User: Which surface of the RelE/StbE family addiction module toxin, a bacterial protein, does this nanobody cover?

Target: MEVAFSKSFKKEFSKRIKSTPSEKEFWTKLEIFIADPFHQLLKTHKLSGKLKGLWSFSVEYDVRVIFYITKDKPKKAVFVDIGTHHEVY

Starting nanobody: QVQLVESGGGLVQAGGSLRLSCAASGYSSSILLIGWFRQAPGKEREGVAAMPGRAGLTLYADSVKGRFTISRDKGKNTVYLQMDSLKPEDTATYYCAAVEAAGLFELFTHWGQGTQVTVSS

Advisor: It covers a target helix bearing W27, E31, I32 and I34, and a neighbouring, largely hydrophobic patch. The binder's CDR2 gathers around target E31, while its CDR3 lays F105 against target F5, F9, K10 and F13, and L107 against V3 and F5. Numbering is sequential along each chain. Every structure and effect on binding here comes from computation rather than measurement.

User: What do G53H and A55W do in the binder's CDR2?

Advisor: The pair is predicted to be damaging. H53 keeps the backbone hydrogen bond to target E31, but W55 loses both its own bond to E31 and alanine's contact with I32, resting on T28 instead. Tryptophan may be too bulky to sit so close to the helix.

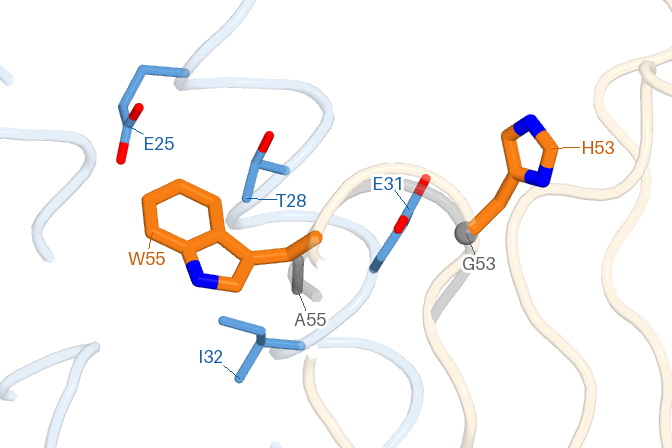
Binder changes A55W and G53H near target T28, E31 and I32, with old side chains gray, new ones orange and target residues blue. Dashes in these pictures mark polar contacts in a single prediction; the discussion ignores those that don't recur across predictions.

User: What about G53K, R54D, A55F and L59Y?

Advisor: This mutant is also predicted to be damaging. Y59 adds target A35 and D36 to leucine's contact with H39, but binder positions 53 to 55 lose all steady contact, including R54's salt bridge to E31. That glutamate may repel the new aspartate.

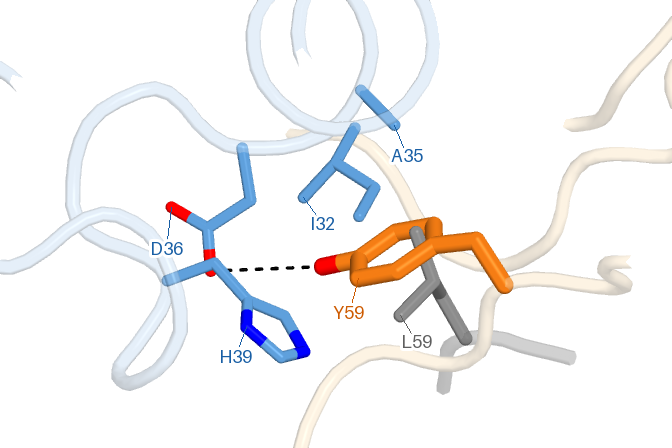
Binder L59Y beside target A35, D36 and H39.

User: How do L32F, L33R, L57K and L104H fare?

Advisor: They are predicted to be severely damaging. Binder L32 lay against target E31, while the other three leucines only grazed the surface. No reliable binding arrangement emerges for the mutant, so its contacts cannot show which change matters.

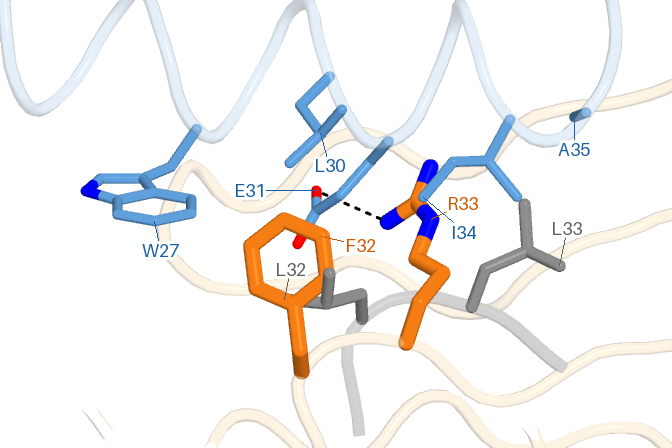
Binder L32F and L33R near target E31, I34 and A35.

User: And R54I, L59N, L104Y and F105Y?

Advisor: Severe damage is predicted here too, and the binder cannot be placed with confidence. Isoleucine cannot form R54's salt bridge to target E31, and Y105 brings a hydroxyl to the ring that nestled among F5, F9 and F13. Either could contribute.

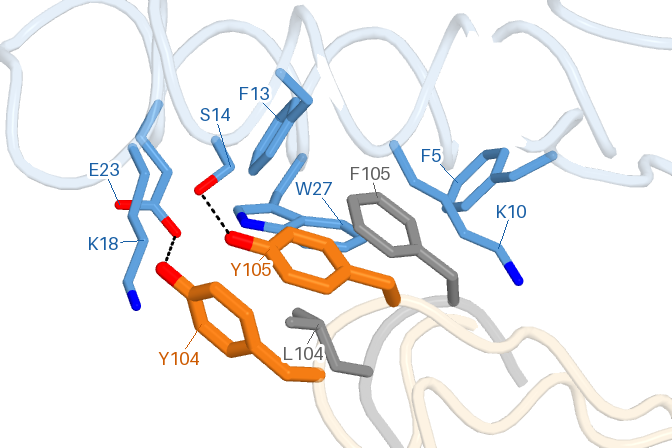
Binder F105Y and L104Y near target F5, F13 and W27.

User: What happens with A101Q and L104E in CDR3?

Advisor: These changes are predicted to be advantageous, giving the best design so far. Where leucine only brushed target W27, E104 forms a salt bridge with K18, although the like-charged E23 is close. Q101 gains a faint contact with W27, and binder F105 now rests against that ring, while binder L59 leaves H39. The new charge pair plausibly helps, but neither change is seen alone.

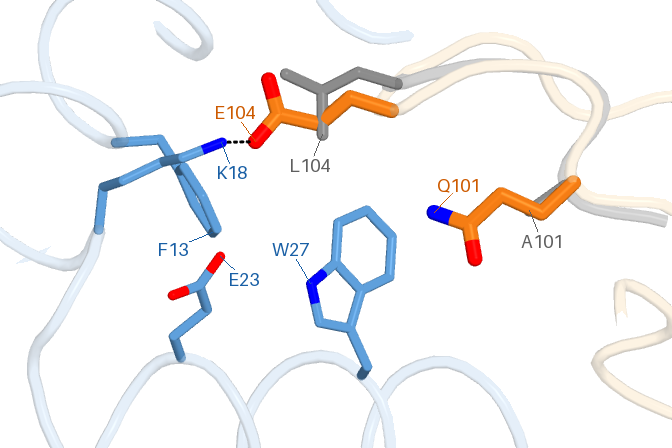
Binder L104E and A101Q near target K18, E23 and W27.

User: From there, what about L33K, R54T, E104V and F105L?

Advisor: The combination is predicted to be highly damaging, with no dependable model of the complex. Valine cannot pair with target K18, leucine replaces the widely engaged F105 ring, and lysine puts a charge where binder L33 lay against E31 and A35. Their effects cannot be separated.

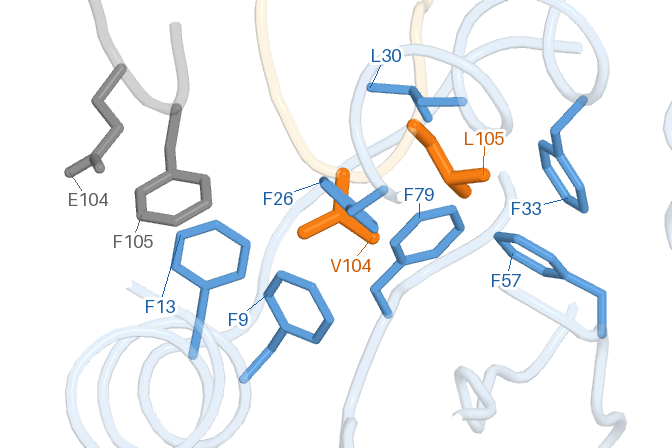
Binder F105L and E104V, laid onto the earlier design's pose, with target F9, F13, F26 and L30.

User: What do P52I and Q101D do?

Advisor: They are predicted to be strongly damaging. Binder P52 sat against target E31 and Q101 skimmed W27, but the mutant's placement is uncertain. Those modest contacts do not explain so large an effect; altered loop shape or the added negative charge might.

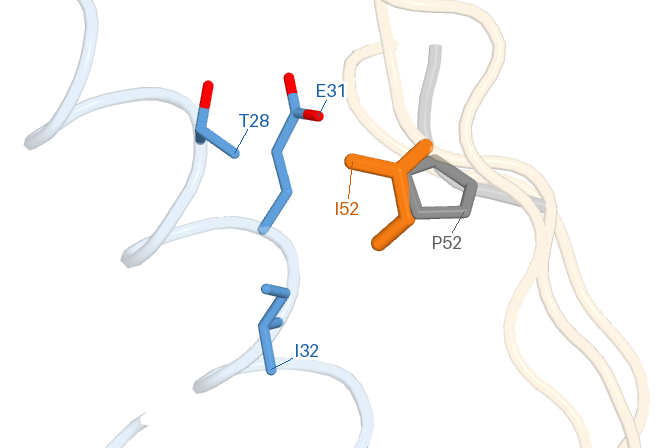
Binder P52I beside target T28, E31 and I32.

User: How about G53L and R54K?

Advisor: This pair is predicted to be tolerated, with no clear gain, and is not carried forward. In the best design so far, both positions only graze target E31. Now each makes a backbone hydrogen bond to it, and binder L57 settles against I32. Apparently position 53 need not be glycine, and lysine can stand in for arginine at 54.

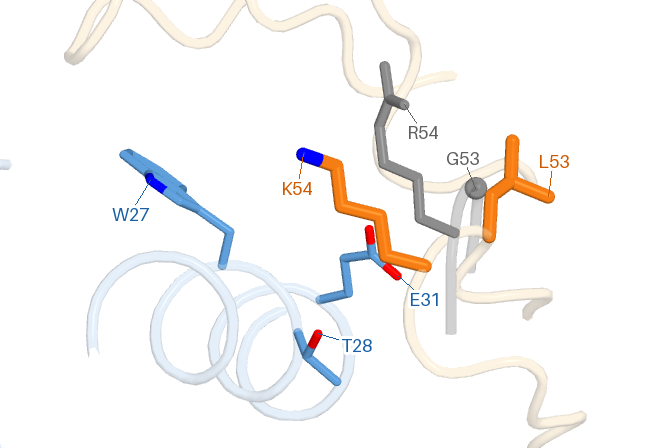
Binder R54K and G53L near target W27, T28 and E31.

User: And L32N, L33R, V99A and F105V?

Advisor: The prediction is that they are very damaging, and no trustworthy complex results. Alanine shortens the side chain that met target I34, valine removes the ring from the aromatic patch, and two CDR1 leucines give way to polar residues. Lost hydrophobic coverage is a reasonable guess at the cause.

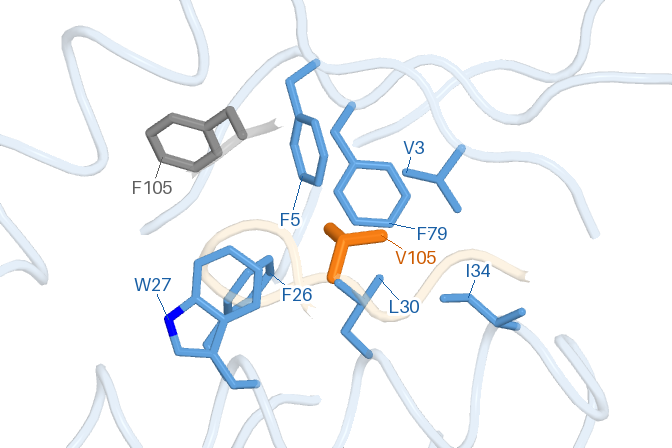
Binder F105V, laid onto the earlier design's pose, with target F5, W27, L30 and I34.

User: What comes of L32F with E104Q?

Advisor: The mutant is predicted to be tolerated, about level with the best design so far, which stays. Q104 gives up the salt bridge to target K18 and lies against W27. F32 spreads over W27, L30, E31 and I34, where leucine made only light contact. Extra packing may offset the lost charge pair, or both changes may matter little.

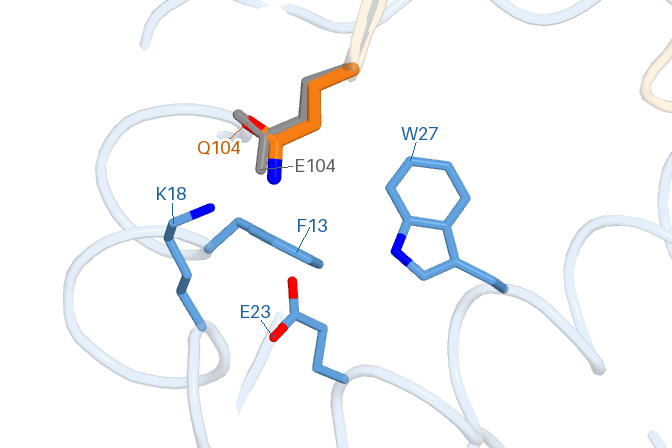
Binder E104Q near target K18, E23 and W27.

User: What about L59Y, V99S, Q101E and E104Q?

Advisor: Together they are predicted to be severely damaging, leaving the binding arrangement unresolved. L59Y and E104Q each appeared in mutants that still had a defined interface. Suspicion therefore leans toward V99S, which puts a small polar group where valine met target I34, or Q101E, another acid at a position near W27.

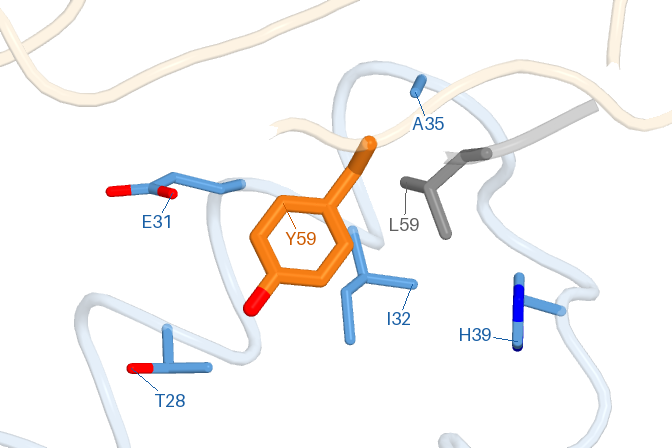
Binder L59Y near target I32, A35 and H39.

User: How do L32I, P52L, G53N and E104L fare?

Advisor: This set is predicted to be advantageous, and all four changes are carried forward. L52 reaches target I32 as well as E31, while N53 and binder I32 turn faint contacts with E31 into a backbone hydrogen bond and close packing, respectively. Binder L33 gains I34, and L59 regains H39. L104 trades the K18 salt bridge for contact with W27, so a closer fit along the helix may outweigh that bridge.

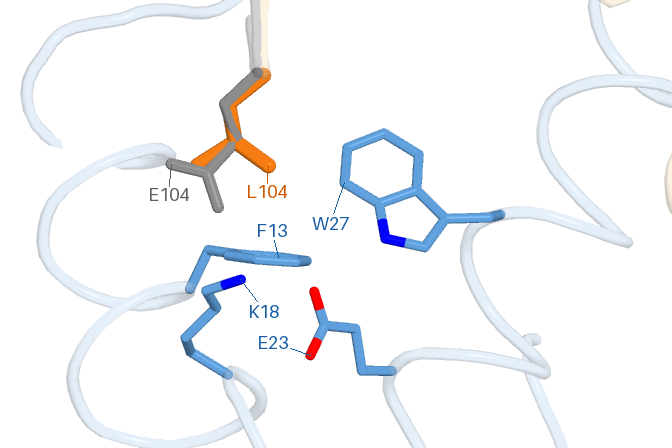
Binder E104L among target F13, K18, E23 and W27.

User: What do I32L and A50M do to that design?

Advisor: They are predicted to be tolerated, making little difference, and are not kept. Either isomer at binder position 32 rests against target E31. M50 sits more fully against A35 than alanine did, without evident benefit.

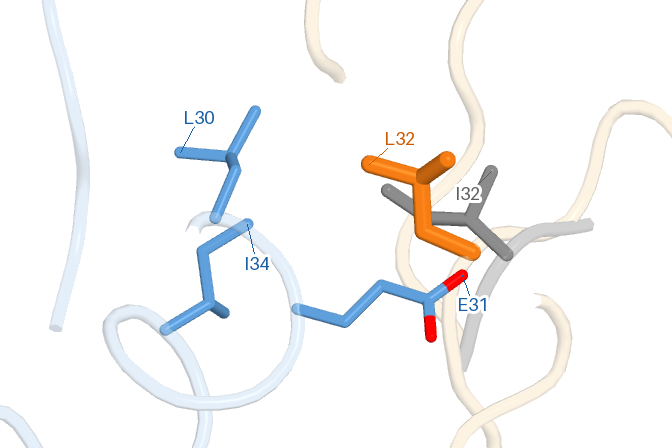
Binder I32L beside target L30, E31 and I34.

User: And R54A, L57P, L59F and V99I?

Advisor: These are predicted to be damaging. A54 retains the backbone hydrogen bond to target E31 but loses arginine's packing against W27 and E31. Binder positions 52, 57 and 59 all let go of target I32, although F59 meets A35, D36 and H39, and I99 still meets I34. Uncovering part of the helix may be the cost.

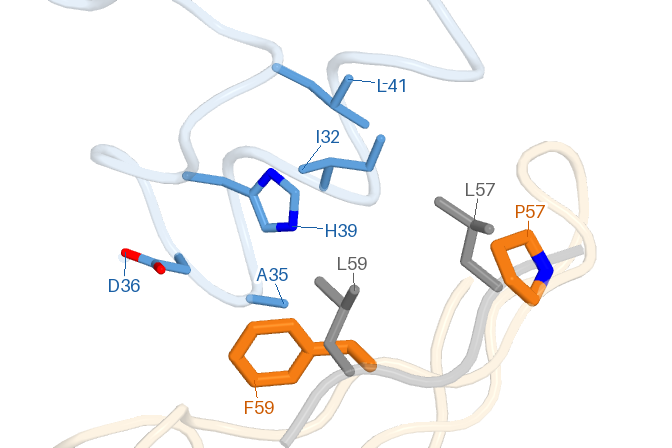
Binder L59F and L57P near target I32, H39 and L41.

User: What happens with L52Y, L59G, F105G and L107E?

Advisor: Heavy damage is predicted, and the binder finds no convincing position. The glycines strip away side chains that covered target I32, H39 and the aromatic patch, while E107 puts a charge where leucine met F5. Burying an unpaired charge is generally costly, which may compound the lost packing.

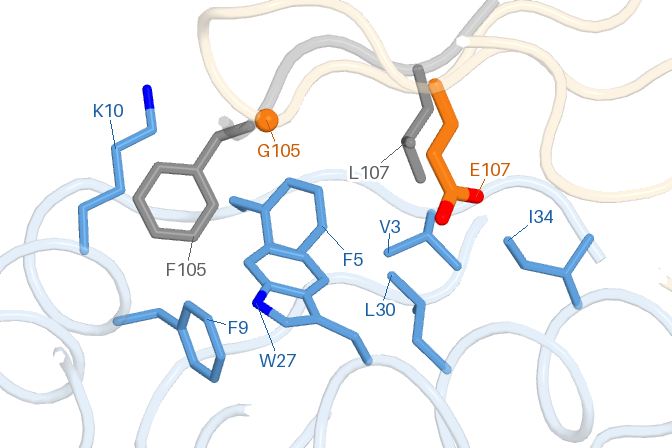
Binder L107E and F105G, laid onto the earlier design's pose, with target V3, F5, F9 and W27.

User: How about N53S, L57K, L104E and F108K?

Advisor: The mutant is predicted to be advantageous and becomes the best design so far. E104 restores the salt bridge to target K18 while keeping the W27 contact, despite nearby E23. S53 preserves the backbone bond to E31, and binder L107 gains V3. K57 leaves target I32 and merely brushes L41, and position 108 has no steady contact before or after. Combining the bridge with helix packing may explain the gain, though no change is isolated.

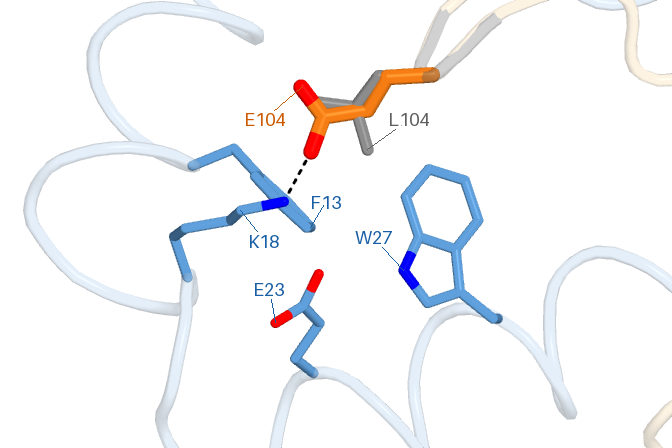
Binder L104E near target K18, E23 and W27.

User: What do I32S, L33V, E104D and L107F do?

Advisor: Their predicted effect is damaging. S32 swaps packing against target E31 for a hydrogen bond, and V33 meets E31 instead of I34 and A35. D104 keeps glutamate's contacts, while F107 holds F5 and trades V3 for W27 and L30. Reduced hydrophobic contact from CDR1 is one possible cause.

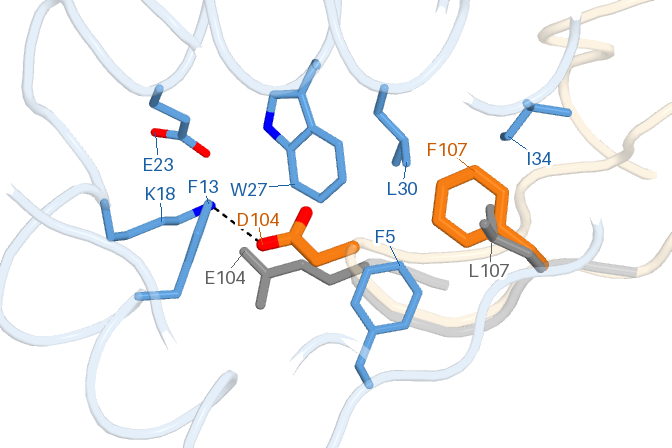
Binder E104D and L107F near target F5, K18, W27 and L30.

User: And L52R, R54Y, E104Q and L107G?

Advisor: This mutant is predicted to be highly damaging, and its contacts cannot be reliably assigned. Arginine puts a charge where leucine covered target E31 and I32, tyrosine removes a positive charge near E31, glutamine cannot form the K18 salt bridge, and glycine offers no side chain to V3 and F5. Several losses may add up.

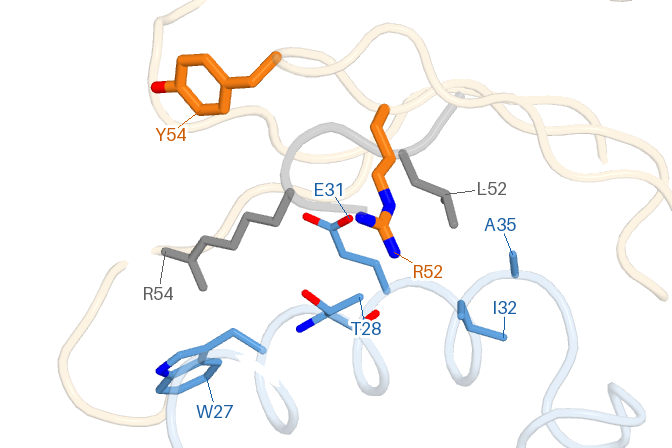
Binder L52R and R54Y, laid onto the earlier design's pose, with target W27, E31 and I32.

User: What about I32L, K57I, E104L and E106D?

Advisor: They are predicted to be damaging. L104 keeps target W27 but loses the K18 bridge, I57 loses a faint contact with L41, and binder L59 slips off target I32. Binder position 32 still meets E31, and 106 makes no steady contact either way. The lost bridge may matter here, but E104L also appeared in an advantageous mutant, so its effect likely depends on the accompanying changes.

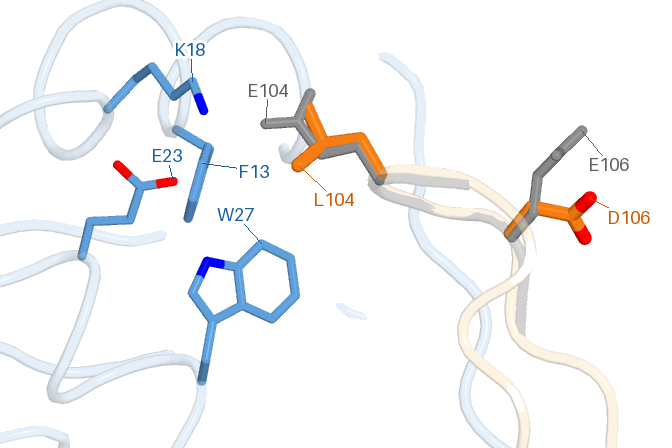
Binder E104L and E106D with target F13, K18, E23 and W27.

User: Which design comes out best overall?

Advisor: It is the one carrying L32I, P52L, G53S, L57K, A101Q, L104E and F108K relative to the start. Its predicted binding is far better than the starting nanobody's, and its interface is modelled with confidence. The framework also takes part, with binder E44 against target K75 and binder W111 hydrogen bonded to E2.

Final nanobody: QVQLVESGGGLVQAGGSLRLSCAASGYSSSIILIGWFRQAPGKEREGVAAMLSRAGKTLYADSVKGRFTISRDKGKNTVYLQMDSLKPEDTATYYCAAVEQAGEFELKTHWGQGTQVTVSS

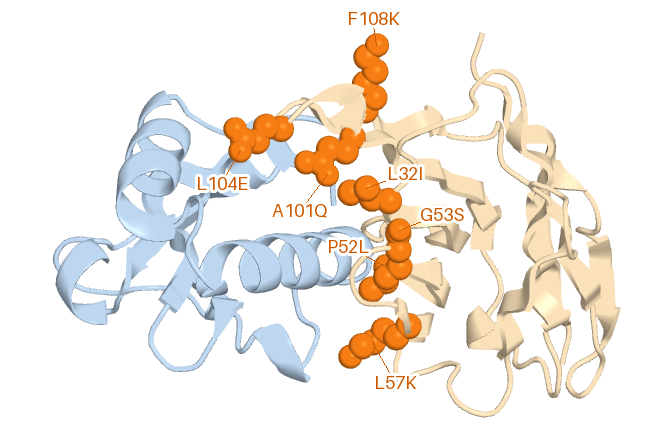
The whole final complex, with the target pale blue, the binder pale orange and side chains that differ from the start as orange spheres.

User: What does this target want from a binder?

Advisor: The predictions favor hydrophobic cover on two adjoining surfaces. Over the aromatic patch, binder F105 meets target F5, F9, F13 and W27, with L107 covering V3 and F5. Along the helix, they favor aliphatic side chains at binder positions 32, 33, 52, 59 and 99, set against target E31, I32, I34, A35 and nearby H39.

Two polar features accompany that packing. Binder residues 53 to 55 make backbone hydrogen bonds to target E31, with some freedom at 53, arginine or lysine favored at 54, and a small alanine at 55. Glutamate at 104 can pair with target K18 while lying against W27, although leucine and glutamine are accommodated in some combinations.

The predictions disfavor mutants that replace F105 or L107, put a positive charge at 33, shrink V99, place an acid at 101 or put a large aromatic at 55. Each of those changes came with others, so they are patterns to avoid rather than established individual causes.